The target is the 14 kDa phosphohistidine phosphatase of Trichuris. The site addressed by this 64-residue helical minibinder combines tyrosine-rich loops with charged side chains from a helix and nearby strands.

Target sequence: MNKCSLLFSETAMDSVPNVVIDEGTFKYVIVEITDGKSKKSIVRGFRACEYHDDILEEIKPDLLEKKLSFKCTGGGRIYHDSLQKKIEVYGYSQAYGKADHELAVKKLSECFPGYSVSVRQGDHY

Starting binder sequence: NLIRRILERIVEILEEEMRRILREVERVKARGPTEEVEREPDRIHARYVEVKNLAEEIERILAQ

The two are predicted to dock like this:
């Protein structure tokens, strides 16, 4: 499990990493979180989660403990190969719709410097 | 009161539907490999998510 930019935090919002993803191929979601004053989007994807909703159930306890509201803004899949330093995002969630893959690419690129991060071309599920 | 009792009954019905949908997901997954193997279970599971979200909203109302 890779965590990006876990800095010493001044707020509950700051303590939530921008990206947490596994290695391999798995479903992912973009989640918008808010403390009522500000918002940010985070990227989450885990090999153990069979459905996009499973990812939300996995992260929900921590977000609720931090008193953060959240909304899934879409999902898809990530292919992550750390040996090739390659990440591809694609697809969509049946339950939550197609994620803003360009936003995911931006956040993943920031967390994985030197990687080839892109939206997979073609009609992939 | 009557409204509370109606909402509790609705939650019970939704929970039974959730169980039925999960059984349907398992039956579809057991059919074997086709191009639709991942897409069809995911499509059916999305219905489960819709029902679950509704049940959770009603439970939030009941907790007020």
């Amino acid at each position: 499990m890779n965590k990006c930019s876990l800095l010493f935090s001044e707020t509950a919002m700051d303590s939530v990493p921008n990206v947490v993803i596994d290695e391999g191929t798995f479903k992912y979601v973009i989640v918008e979180i808010t403390d009522g004053k500000s918002k940010k989007s985070i990227v989450r994807g885990f090999r153990a989660c069979e459905y996009h909703d499973d990812i939300l159930e996995e992260i929900k306890p921590d977000l609720l403990e931090k008193k953060l509201s959240f909304k899934c803004t879409g999902g898809g899949r990530i292919y992550h190969d750390s040996l090739q330093k390659k990440i591809e995002v694609y697809g969509y969630s049946q339950a939550y719709g197609k994620a803003d893959h360009e936003l995911a690419v931006k956040k993943l690129s920031e967390c994985f410097p030197g990687y080839s991060v892109s939206v997979r071309q073609g009609d992939h599920y | 009161n009557l409204i509370r009792r109606i909402l509790e009954r609705i939650v019970e019905i939704l929970e039974e539907e959730m169980r039925r949908i999960l059984r349907e997901v398992e039956r579809v997954k057991a059919r074997g490999p086709t191009e639709e193997v991942e897409r069809e279970p995911d499509r059916i599971h999305a219905r489960y998510v819709e029902v679950k979200n509704l049940a959770e909203e009603i439970e939030r109302i009941l907790a007020q």

The starting binder engages the target mainly through its second helix. Binder E38 pairs with target R77, and binder D42 with target K27. Binder R39, D42, H45, A46 and V49 lie against the target loops carrying Y51, Q94, A95, Y96 and Y125, while binder K52 meets target D53 and E57. From the first helix, K29 reaches target E50.

All structures and changes in binding described here are predictions, not measurements. Each step makes one or more replacements in the baseline, the best design up to that point.

The first step makes R39Y in the second helix, and the modelled variant looks like a better binder than the starting design. The arginine rests against target Y125. The tyrosine keeps that contact, adds packing against target Q94 and forms a backbone hydrogen bond with it. A large, uncharged side chain may suit these loops better than a flexible, positive one. R39Y enters the baseline.

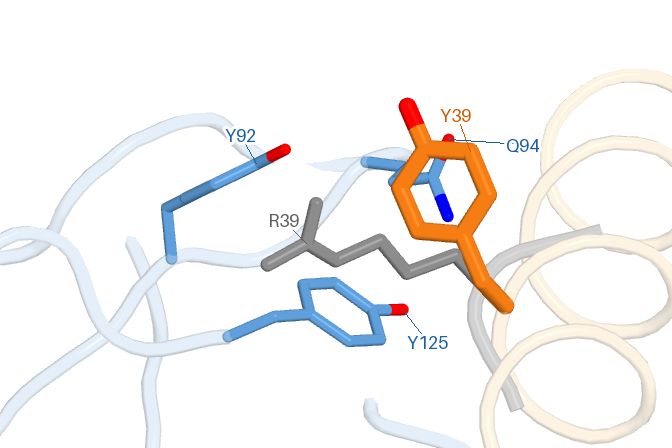
R39Y with target Y92, Q94 and Y125, showing the old side chain in gray, the new one in orange and target residues in blue. Dashes in these pictures mark polar contacts in a single prediction; some don't hold up in repeat predictions, and the text doesn't count them.

With A46M, midway along the second helix, predicted engagement of the target wanes. Methionine touches target Q94 and A95 just as alanine does, but binder V49, one turn away, loses its contacts with target A95 and Y96. The longer side chain may prop the helix away from this loop. The baseline keeps alanine.

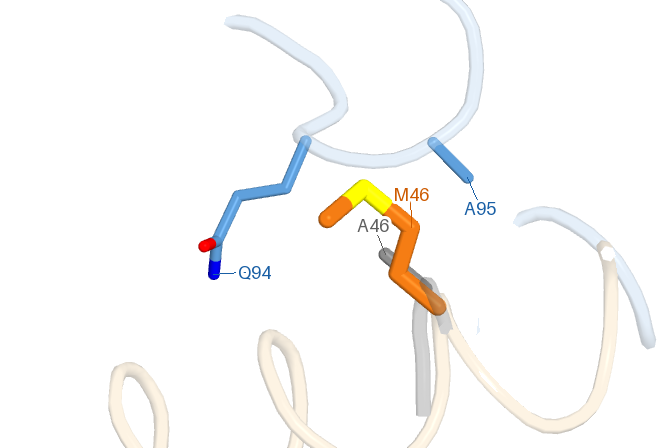
A46M beside target Q94 and A95.

E38I+A46K+E56V, spread along the second helix, is predicted to impair binding. E38, which only grazes target R77 in this baseline, becomes an isoleucine lying against target Y125. K46 still meets target Q94 and A95. V56 gives up both a salt bridge to target K60 and a like-charge approach to target E57, and binder Y39 loses its backbone hydrogen bond to Q94. Crowding at position 46 would fit the previous step, but the three effects cannot be separated. None is retained.

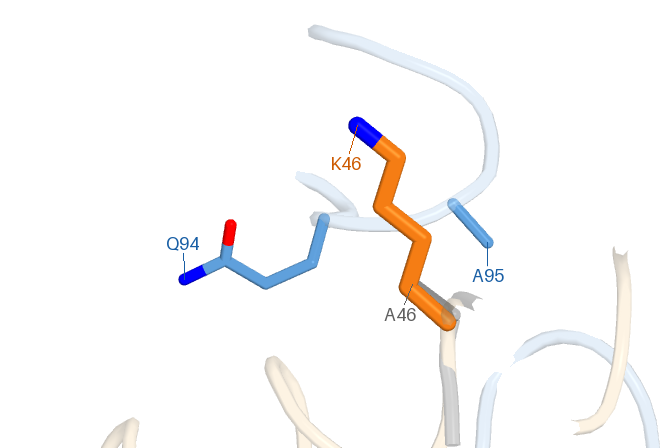
A46K beside target Q94 and A95.

The H45W+V49M variant is modelled as a far worse binder than the baseline. In the middle of the second helix, H45 lies against target Y51, and V49 sits among target D53, A95 and Y96. With both enlarged, the binder cannot be placed reliably, so its new contacts are unknown. The added bulk may exceed the available room at either position or both. The pair is dropped.

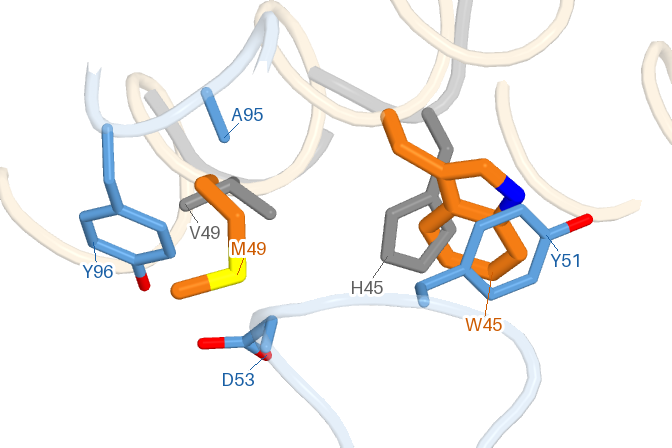
H45W+V49M laid onto the baseline pose, with target Y51, D53, A95 and Y96.

Computed engagement of the target intensifies with P33D+N53H. Position 33, in the binder's connecting loop, makes no lasting target contact as either residue. In the second helix, N53 only brushes target Y96, whereas histidine both packs against it and forms a hydrogen bond. A ring bearing polar atoms is a natural partner for tyrosine, making N53H the likelier contributor, although it is not tested alone. Both replacements are carried forward.

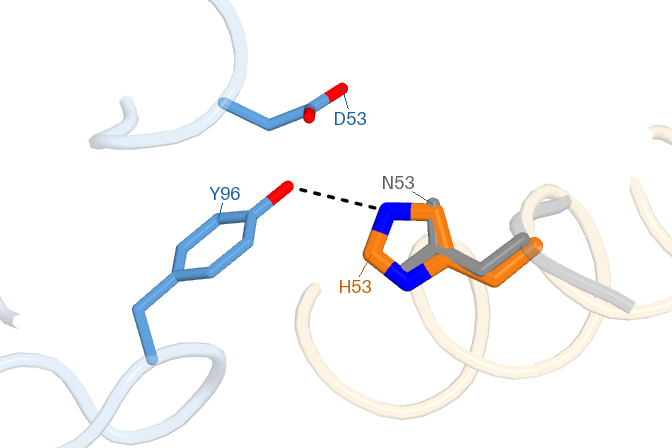
N53H in the binder, with target D53 and Y96.

A46D is predicted to impair binding severely. Aspartate keeps alanine's contacts with target Q94 and A95 and even adds a hydrogen bond to the A95 backbone. Binder K52 also moves away from the like charge of target K60. However, binder V49 again loses target A95 and Y96. The position appears to have little room, and partly burying a carboxylate may add a cost that one hydrogen bond cannot repay. Alanine stays.

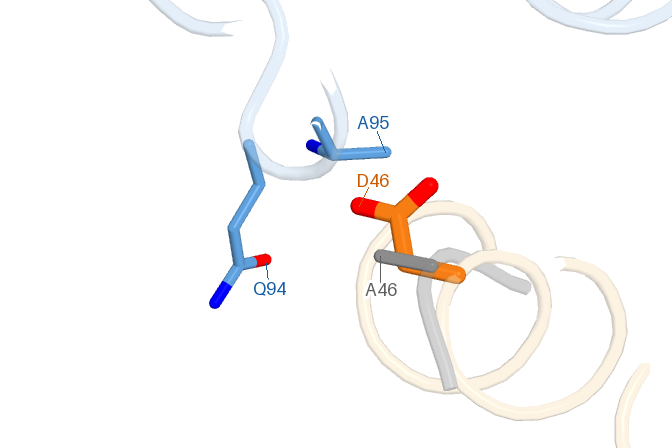
A46D beside target Q94 and A95.

The D42N variant looks, in the prediction, like a far worse binder than the baseline. From the second helix, D42 forms a salt bridge with target K27, contacts target Y51 and Y125, and hydrogen-bonds to Y125. The asparagine variant has no dependable bound arrangement. Because asparagine is nearly the same size but neutral, the result suggests that the charged carboxylate anchors this part of the interface. D42 is retained.

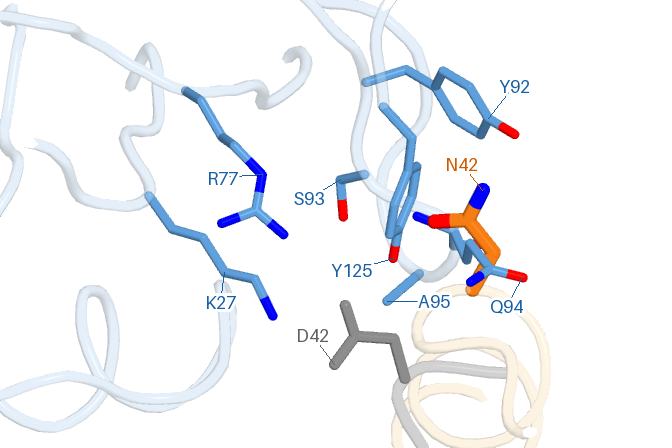
D42N laid onto the baseline pose, among target residues including K27, R77, Y92 and Y125.

Predicted engagement falls sharply with R43S+A46H+H53L, all in the second helix. In the baseline, R43 skims target Q94, A46 fits against target Q94 and A95, and H53 has packing and a hydrogen bond with target Y96. The variant's placement is too uncertain to assign contacts. Enlarging position 46 and removing the polar ring at 53 are both plausible causes, but neither is isolated. The baseline is unchanged.

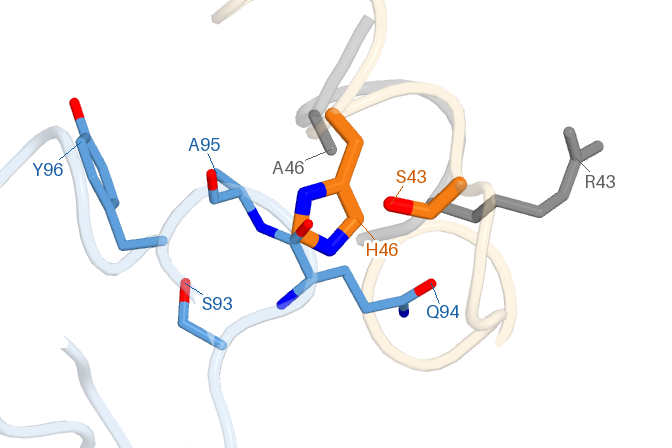
R43S+A46H laid onto the baseline pose, with target S93, Q94, A95 and Y96.

I44L+L54R probably makes no difference to predicted binding. Both positions belong to the second helix, yet neither holds a stable contact with the target before or after replacement. This may explain why even a new charge at position 54 is tolerated. The pair is not adopted.

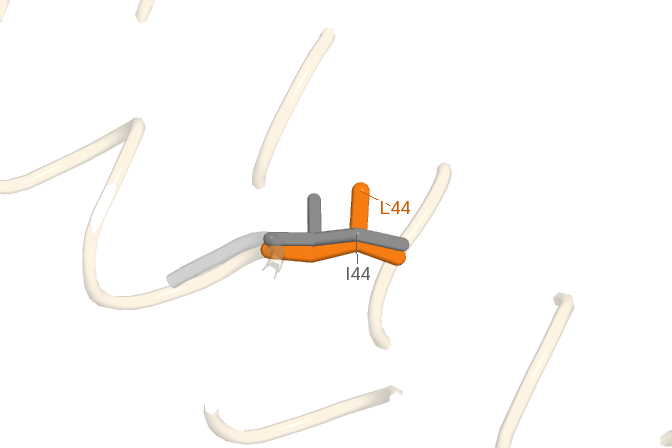
I44L, with no target residue close enough to be drawn.

The P41A+E50K+L54R variant is modelled as a better binder than the baseline. Of these second-helix positions, 41 only grazes target Y51 as either residue, and 50 and 54 make no lasting target contact. Elsewhere, binder Y39 gains a hydrogen bond to target Y92. The replaced residues' own contacts do not explain the gain. Removing proline may regularize the helix, and added positive charge may suit the site's acidic residues, but no single replacement can be credited. All three join the baseline.

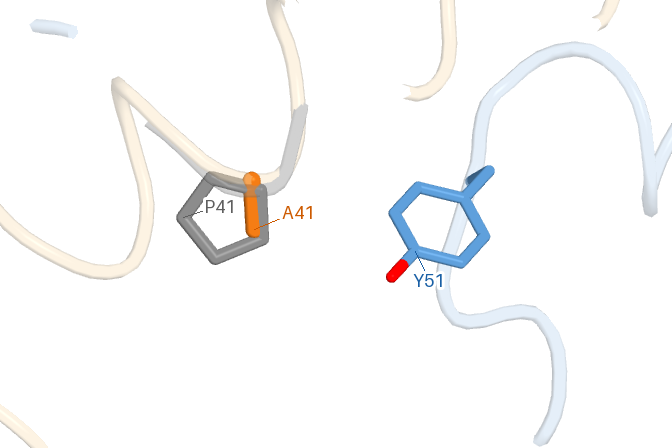
P41A near target Y51.

Predicted engagement persists essentially unchanged with H45F. Phenylalanine lies against target Y51 as histidine does, which suggests that this second-helix position supplies a packing surface and has little need of histidine's polar atoms. H45 remains in the baseline.

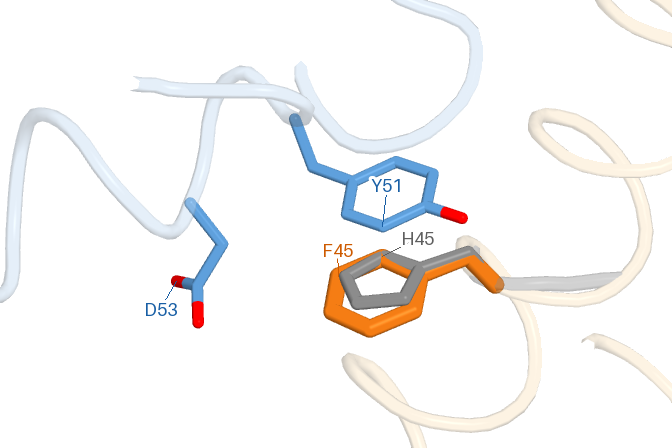
H45F with target Y51 and D53.

E38K+D42V+R43F, early in the second helix, is expected to impair binding greatly. The salt bridges from E38 to target R77 and from D42 to target K27 disappear, as do the D42 contacts with target Y51 and Y125 and the slight touch of R43 on target Q94. None of the new side chains finds a stable partner. The binder shifts on the target, and its Y39 loses hold of Q94. Losing two acids opposite basic residues is a likely cause, consistent with D42N, though the individual shares are unknown. The set is discarded.

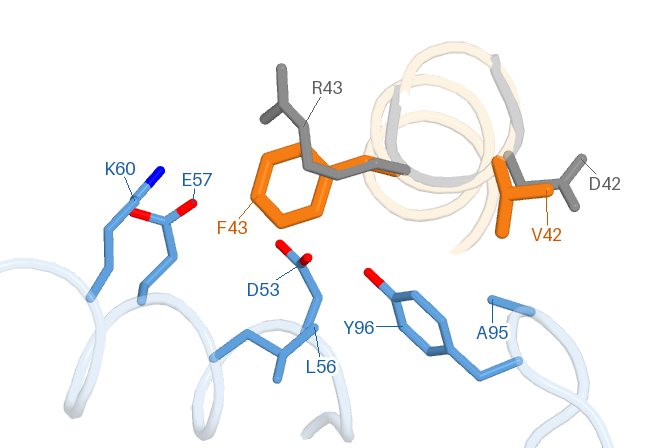
D42V+R43F with the old binder laid onto the new pose, near target D53, L56, E57, K60, A95 and Y96.

In the model, the Y39L variant looks like neither a better nor a worse binder than the baseline. Leucine keeps the contact with target Y125 but gives up tyrosine's hydrogen bonds to target Y92 and Q94 and its packing against Q94. Binder R43 now settles against Q94, perhaps compensating. Those hydrogen bonds therefore seem dispensable, and uncharged bulk against Y125 may be what matters here. Y39 is kept.

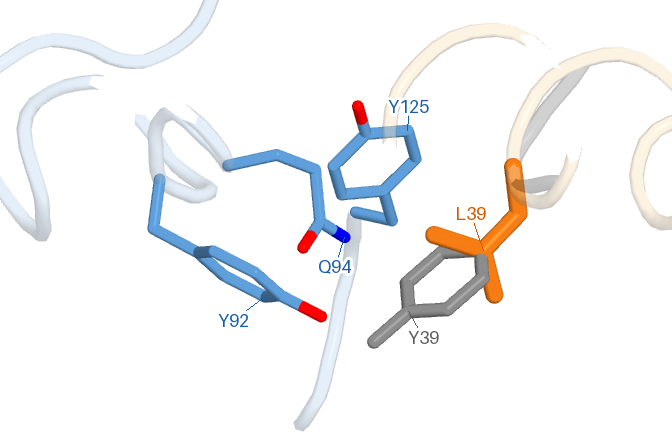
Y39L with target Y92, Q94 and Y125.

Computed engagement wanes with K52F, toward the end of the second helix. Lysine forms salt bridges with both D53 and E57 on the target helix, whereas phenylalanine scarcely reaches E57. Binder H53 also loses its packing against target Y96. A nonpolar ring appears to be a poor substitute for a positive charge opposite this acidic patch, and the baseline keeps K52.

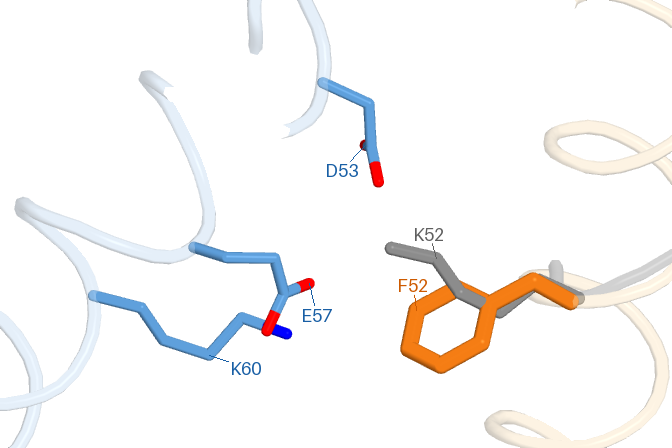
K52F with target D53, E57 and K60.

V25L, in the first helix, is predicted to make little or no difference to binding. Leucine turns valine's marginal contact with target Y51 into packing, but binder D42 loses its own contact with that ring. The two changes may offset each other. V25L is not carried forward.

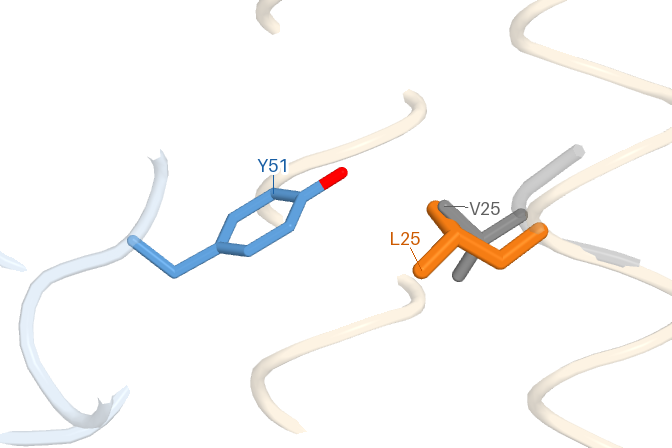
V25L near target Y51.

The K29R variant, also altered in the first helix, is modelled as about equal to the baseline. Arginine preserves lysine's salt bridge to target E50, suggesting that either positive side chain serves. K29 stays.

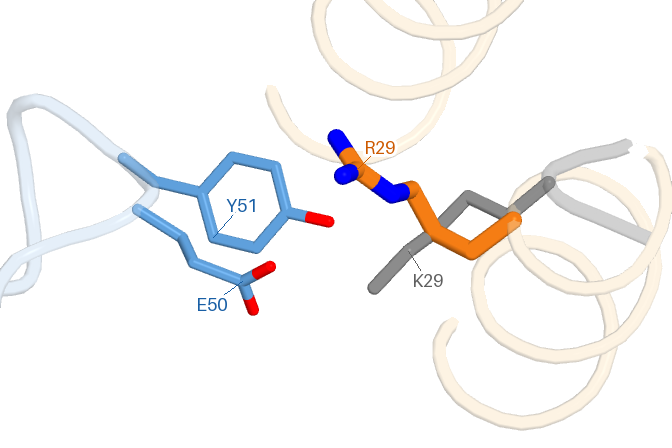
K29R with target E50 and Y51.

The best design overall is P33D+R39Y+P41A+E50K+N53H+L54R. It is predicted to bind far better than the starting design, and its interface is modelled with confidence.

Final binder sequence: NLIRRILERIVEILEEEMRRILREVERVKARGDTEEVEYEADRIHARYVKVKHRAEEIERILAQ

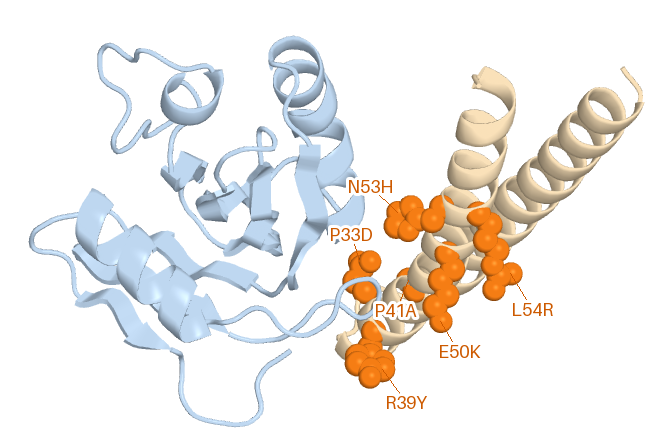
The final complex, with the target in pale blue, the binder in pale orange and side chains that differ from the start as orange spheres.

The predictions favor a binder helix whose charges complement each end of the site. At one end, binder D42 meets target K27 and Y125, with binder E38 nearby opposite target R77. At the other, binder K52 bridges target D53 and E57. Between them, the favored binder residues are a small alanine at 46, valine at 49, and a modest ring, histidine or phenylalanine, at 45 against target Y51. Tyrosine or leucine suits binder position 39, lysine or arginine suits 29, and histidine at 53 appears to suit target Y96. Alanine at 41 and positive residues at 50 and 54 are supported only as a group. The predictions disfavor neutralizing binder D42, exchanging K52 for a nonpolar ring, enlarging A46, or adding bulk at 45 and 49 together.